Q: What is the target, and where is the site?

A: It is a cytochrome P460 domain-containing protein from Allomeiothermus silvanus, possibly just one domain of it. The site spans helices and neighbouring loops, mixing charged side chains with nonpolar patches.

Q: Here is the target sequence: MFAQRRWILAGLSLLAPVLAQVVTKFPFGGDYRKELVQYATVERPDGKSRDIYISKAAVEAVRKGEPIPVGTVIAIDLHTASYSHGNYQKDAQGLWVRAQDDPYLHVLAKVPGEGSKAWVFGAFDPTTGQPEPGSSLPSDCFECHRSALATDMVHTFDQLVRFAHSGRVQRVYCNQPGRQLCGFVSIGDTP

And the starting 88-residue minibinder: MSEEEKLRKKVEKFLKELGKELKEKDEKAYQYIQRAYYTIKEVDDLTLEQYEQHLKRAIKFSKENNLEDYAKEAKKLLKEARKEFKKQ

A model of the two together, with the target as the first chain:
């Protein structure tokens, strides 16, 4: 009886993904910008700007029309725009002028599973690899990403597809003041 | 609207509807059809090869899930795509 428990126990410990829906360890050995590739920048009316990176293997899978593979990592580098005279400031290219960097890199990793159970979430200081202390961010970010279940939890999947086929980083504006179903508009030099 | 744009819209709409049918029947097929839908929707200057790849997958997954009317429509669209690109 107990000789069979090794199989059941290993399987049952994987059944606690609800309690372990966070990335518990910083997944990069070096510079995440070299280990991943940037595919998009997303800007919002509240002055937030996001540089979004993904595993190179995931880009190739998307280019082939294939599902995002297990082991894919997404990193989101968050910035806040300069605010003066009642307005967020734009540069000559129409992008937010970045004044503050979020100290924590937001990370999503694809694990075995279906739907939302196939993704784990974390936030880390990218210099030290230390997790963000005392944060409720995993659940908050997870709720935002649930609305993207149709696109395998990738909110910017349109941008990922365009990047995978063009090689051009997609620069977009989400004109919805809240989260959820963004209507993205290109903010590159031409659409 | 050009004939190319009409074809693209037909394929896009078809893939969206096939995806709805597959969503609760076959998760793997659903993922492939979702990728096809977004490719047809978002990629500029689609090639015949891209239409063929995705429509052949649509035929395969439709048949595997007993969606014969969808398999027939995918075959029709594949012929239409080949005809359109032959004019070039």

What evidence do we have?

A: Every structure and outcome here is computed, with no binding measurements behind it. Each step is compared with the parent sequence, the best design so far.

Q: Arg57, on the binder's third helix, hydrogen-bonds to the backbone of target Lys64 and Gly65. What's the verdict on R57I?

A: Unfavorable: weaker predicted binding, with no reliable pose. Isoleucine's side chain cannot donate hydrogen bonds, which probably explains the loss.

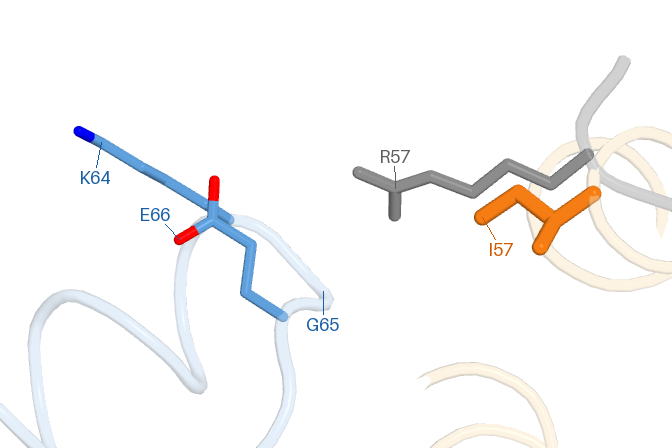
R57I beside target Lys64, Gly65 and Glu66, with the old side chain gray, the new one orange and target residues blue. Here and below, any dashes link polar atoms that lie close in one sampled model; the discussion ignores those that don't recur across predictions.

Q: Would you expect R57Q, at the same backbone contact, to destabilise the complex?

A: Yes, it is likely destabilised, and its placement is uncertain. Glutamine can donate hydrogen bonds, but may lack the necessary reach or charge.

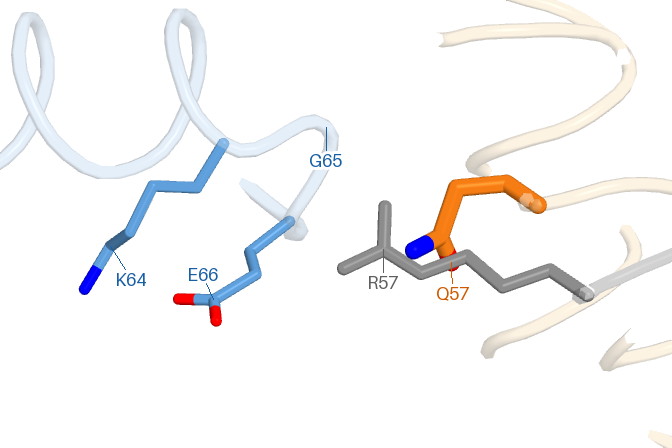
R57Q beside target Lys64, Gly65 and Glu66.

Q: Binder Gln53 grazes target Lys64, near Arg57's hydrogen bonds. Does Q53G/R57K improve binding, or is it a liability?

A: It's a predicted liability, with no dependable pose. Lysine keeps the charge without arginine's branched set of donors, while glycine may loosen the helix. Either could be responsible.

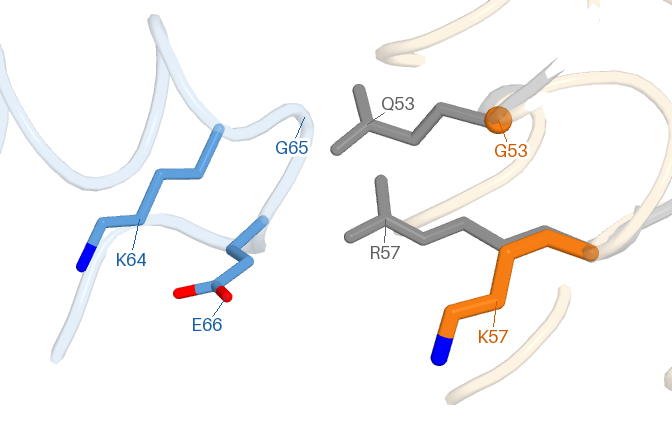
Q53G/R57K laid onto the parent's pose, near target Lys64, Gly65 and Glu66.

Q: Lys41, on the binder's second helix, forms a salt bridge with target Asp158. Is K41A likely to be harmful?

A: No, likely neutral, so the parent stays. The bridge may be dispensable, though the variant's uncertain pose leaves that in doubt.

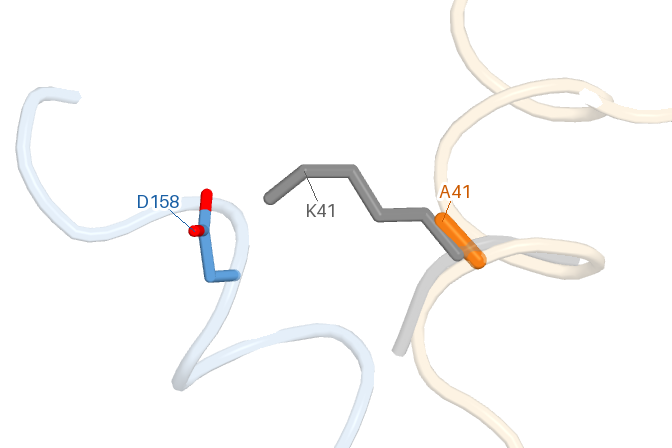
K41A beside target Asp158.

Q: Binder Thr39 lightly brushes target Val161 and His165. What's the verdict on T39M?

A: Unfavorable: binding is predicted to weaken. No trustworthy pose emerges, so crowding by the longer methionine is only a guess.

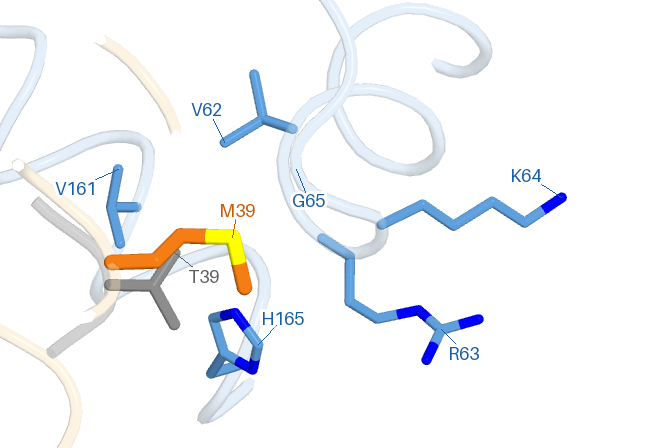
T39M with target residues including Val161 and His165.

Q: Binder Arg35 lies against target Gly65, Glu66, Pro67 and Phe157 and pairs with Asp152. Binder Tyr38 rests on target Thr151, Phe157 and Asp158. Would R35Y/Y38R destabilise the complex?

A: No, it is likely stabilised, and this becomes the parent. Tyr35 packs against Glu66, Pro67 and Phe157 and hydrogen-bonds to Asp152. Arg38 keeps Thr151 and Phe157 and forms a salt bridge with Asp158. Binder Lys41 loses its bridge, and Gln34 its hydrogen bond to target Ala150. The swap may match ring and charge to better partners, but neither mutation can be credited alone.

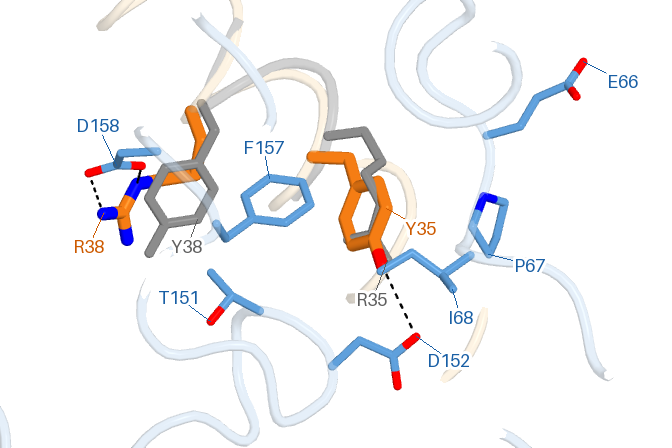
R35Y/Y38R with target residues including Pro67, Asp152, Phe157 and Asp158.

Q: Binder Glu27 now sits near the like-charged target Glu114, and Val43, in a binder loop, touches target His165. Does E27K/V43A help, or is it a liability?

A: It's a large predicted liability, without a reliable pose. Lysine should remove the repulsion, so lost packing at 43 is a suspect, but the effects cannot be separated.

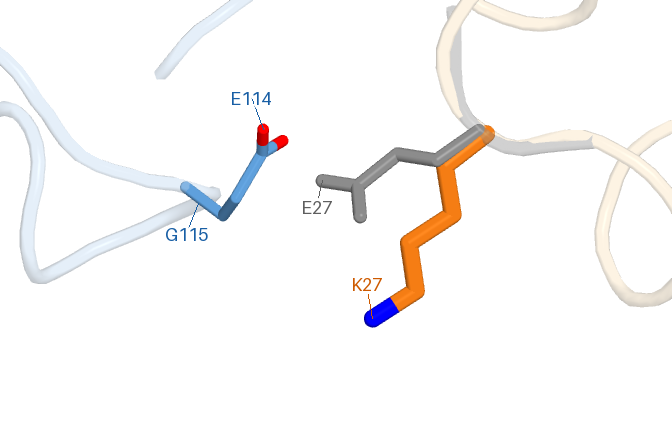
E27K from this variant laid onto the parent's pose, near target Glu114 and Gly115.

Q: In this parent, binder Arg57 adds a salt bridge with target Glu66 to its backbone bonds. Is R57F likely to be harmful?

A: Yes, likely very harmful, and the pose becomes uncertain. A phenyl ring offers neither donors nor charge, presumably forfeiting both interactions.

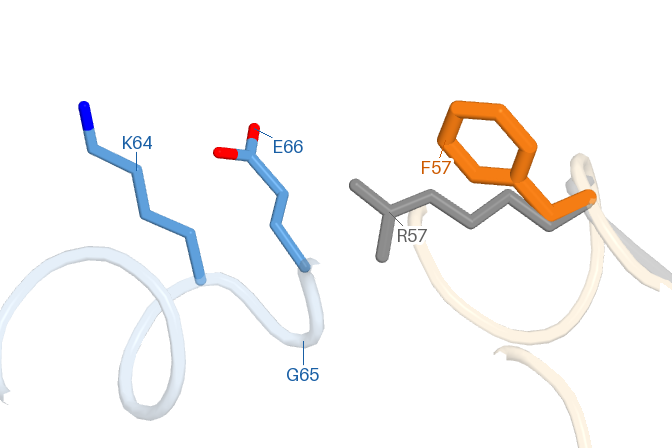
R57F laid onto the parent's pose, near target Lys64, Gly65 and Glu66.

Q: What's the verdict on R57Y, replacing those same contacts?

A: Unfavorable: much weaker predicted binding, again with no settled pose. A hydroxyl apparently cannot stand in for arginine's charged tip.

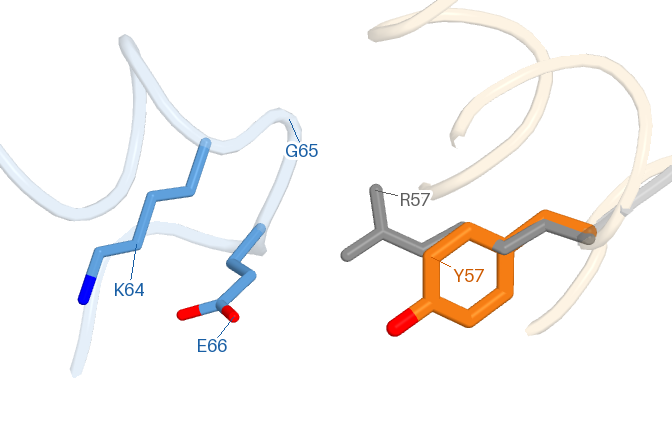
R57Y laid onto the parent's pose, near target Lys64, Gly65 and Glu66.

Q: Binder Tyr30 and Gln34 both just skim target Ala150. Would Y30R/Q34N destabilise the complex?

A: Yes, it is likely destabilised severely, with no credible pose. Such faint contacts don't explain so large a loss.

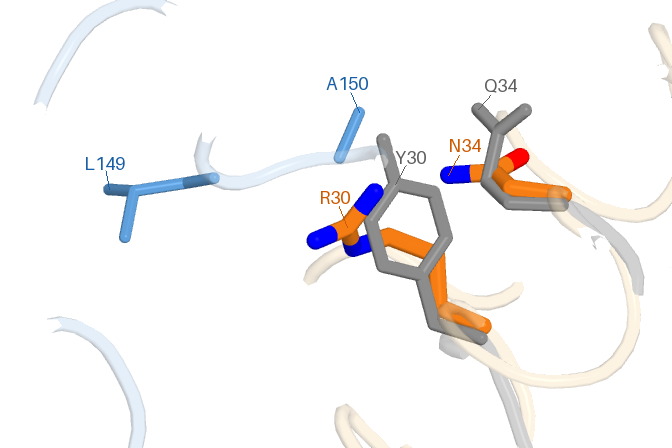
Y30R/Q34N laid onto the parent's pose, near target Leu149 and Ala150.

Q: Binder Gln53 now hydrogen-bonds to the backbone of target Lys64. Is Q53L an improvement or a liability?

A: It improves predicted binding and is carried forward. Leu53 packs against Lys64, and binder Tyr35 gains contact with target Gly65. Lysine's long hydrocarbon stem plausibly suits a nonpolar neighbour, and leucine also favors helices.

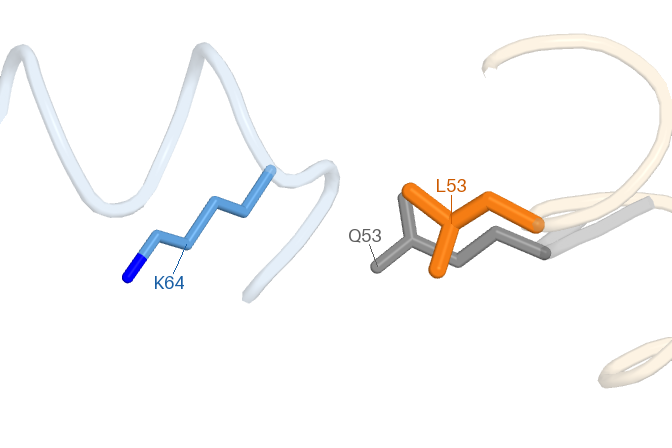
Q53L beside target Lys64.

Q: Glu17, on the binder's first helix, has no lasting target contact. Binder Tyr35 touches target Gly65, Glu66, Pro67 and Phe157 and hydrogen-bonds to Asp152. Is E17K/Y35V likely to be harmful?

A: No, likely highly beneficial, and it becomes the parent. Val35 keeps Gly65, Glu66 and Phe157 while giving up Pro67 and Asp152. A compact nonpolar residue may let the helix seat better. Lys17 also lacks steady contact, but could act through overall charge or the fold, so credit remains unassigned.

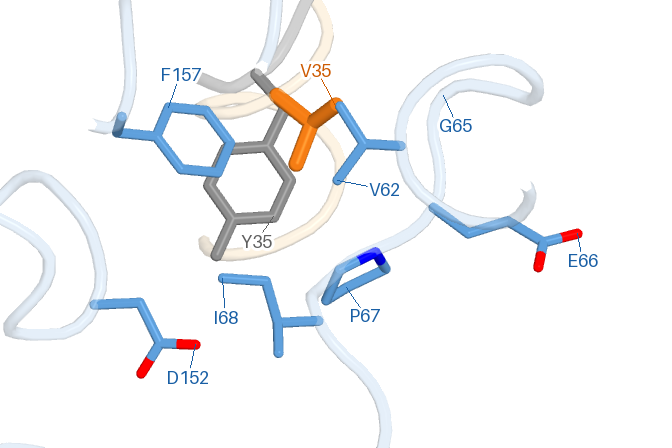
Y35V with target residues including Gly65, Glu66, Asp152 and Phe157.

Q: Binder Arg38 rests on target Phe157 and pairs with Asp158. What's the verdict on R38Y?

A: Indifferent: no real predicted change, so Arg38 stays. Tyr38 packs against Thr151, Phe157 and Asp158. Binder Lys41 regains its Asp158 bridge and Tyr30 bonds to the target's Ala150 backbone, but Thr39 and Leu53 lose packing and Arg57 loses its salt bridge. These shifts may cancel.

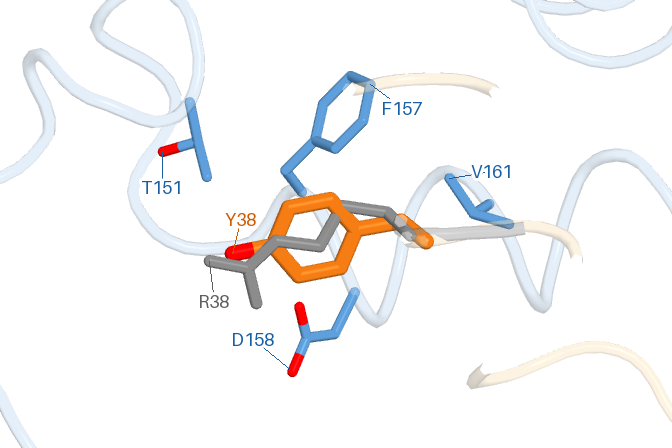
R38Y near target Thr151, Phe157, Asp158 and Val161.

Q: Binder His54 hardly reaches target Gly65. Would H54Q destabilise the complex?

A: No, stability likely stays the same, and His54 is retained. Gln54 is similarly peripheral, which probably explains it. Binder Gln50 gains a hydrogen bond to the target's Arg63 backbone and contact with His165, without evident benefit.

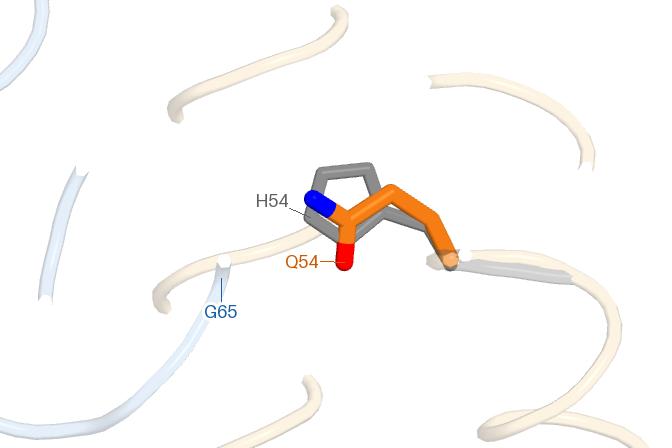
H54Q beside target Gly65, with the old binder laid onto the new pose.

Q: Binder Tyr32 lies against target Glu66 and Pro67. Does Y32R improve binding, or is it a liability?

A: Neither; it's predicted to be neutral and isn't kept. Arg32 still covers Pro67 and forms a salt bridge with Glu66, while binder Glu27 stops packing on target Glu114. The ion pair may simply compensate for the ring.

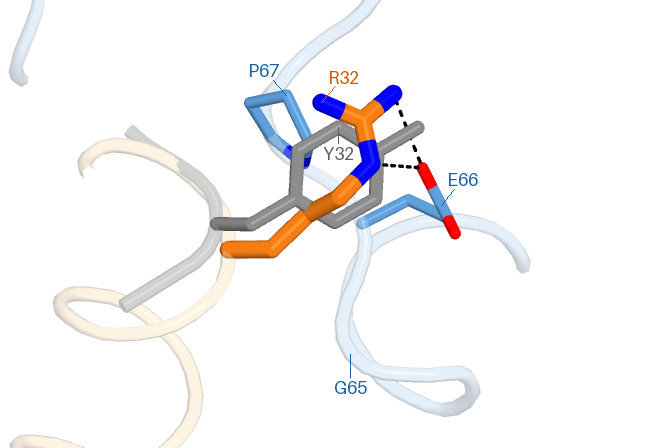
Y32R near target Gly65, Glu66 and Pro67.

Q: Binder Val43 touches target His165. Is V43I likely to be harmful?

A: No, likely neutral, so valine remains. Ile43 also reaches target Val161 and Arg162, but extra contact at this loop position seems to add little.

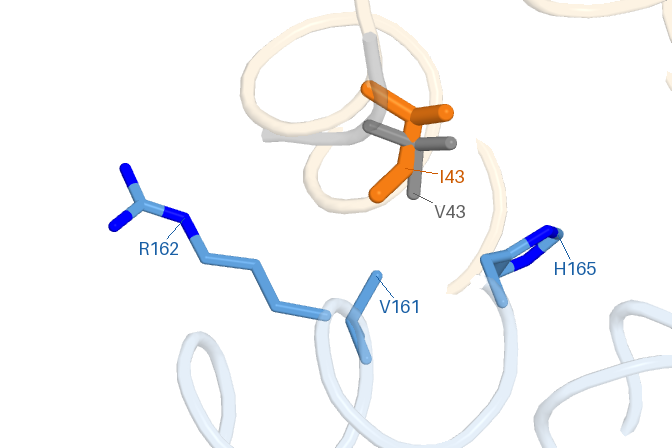
V43I near target Val161, Arg162 and His165.

Q: Binder Glu27 presses against target Glu114, and binder Tyr32 against target Glu66 and Pro67. What's the verdict on E27K/Y32A?

A: Unfavorable: weaker predicted binding. Lys27 forms a salt bridge with Glu114, while Ala32 keeps only Pro67. Losing the Glu66 contact may outweigh the new pair, although E27K appears in both this and an earlier unfavorable variant and could itself be costly.

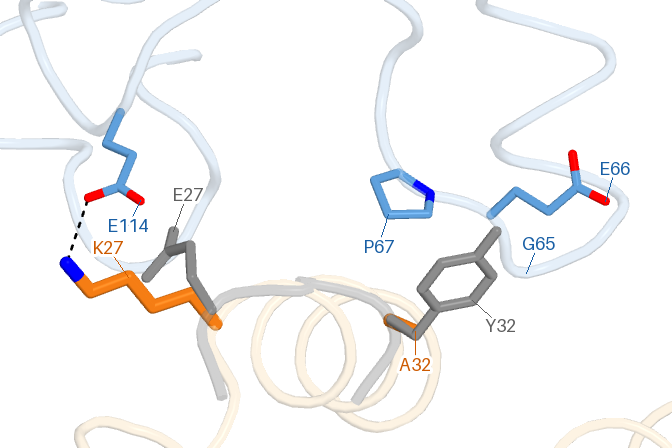
E27K/Y32A near target Gly65, Glu66, Pro67 and Glu114.

Q: Binder Tyr30 grazes target Ala150, whose backbone again hydrogen-bonds with binder Gln34. Would Y30V/Q34M destabilise the complex?

A: No, stability likely stays the same, and the parent stands. Val30 has no steady contact, Met34 packs against target Thr151 and Phe157, and binder Thr39 gains target Val161. Nonpolar contact may offset the lost hydrogen bond.

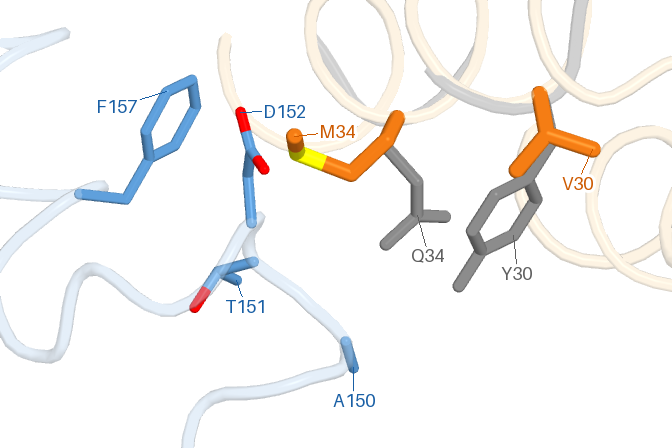
Y30V/Q34M near target Ala150, Thr151, Asp152 and Phe157.

Q: Which design is best overall?

A: The one carrying E17K/R35V/Y38R/Q53L. It is predicted to bind far better than the start, with a confidently modelled interface.

Its sequence is: MSEEEKLRKKVEKFLKKLGKELKEKDEKAYQYIQVAYRTIKEVDDLTLEQYELHLKRAIKFSKENNLEDYAKEAKKLLKEARKEFKKQ

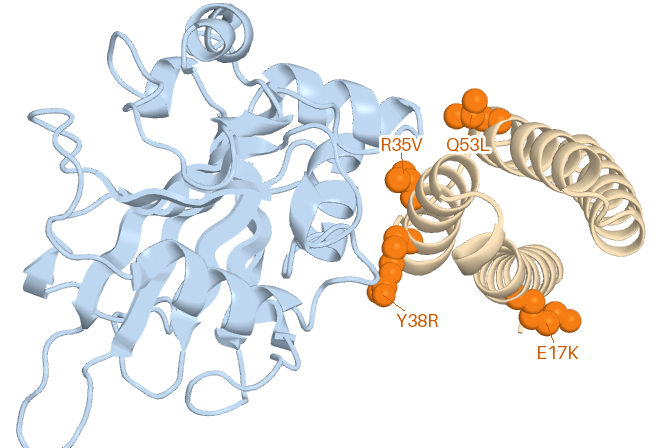
The final complex, with the target pale blue, the binder pale orange and side chains that differ from the start as orange spheres.

Q: What does this target want from a binder?

A: The predictions favor arginine at binder position 57, bonding to the target's Lys64 and Gly65 backbone and pairing with Glu66, with leucine at 53 against Lys64. On the second helix they favor compact, nonpolar Val35 against target Gly65, Glu66 and Phe157, though it arrives together with Lys17. Arginine or tyrosine suits both 32, over target Glu66 and Pro67, and 38, over Phe157 and Asp158. Valine or isoleucine at 43 covers target His165. Binder Gln31 on target Pro67 and binder Glu42 paired with target Arg162 also contribute contacts, but are untested.

The predictions argue against replacing Arg57, putting methionine at 39, or combining Y30R with Q34N. Alanine at 32 or 43 also fares poorly, at least alongside E27K. An added salt bridge or broader contact does not by itself ensure stronger predicted binding.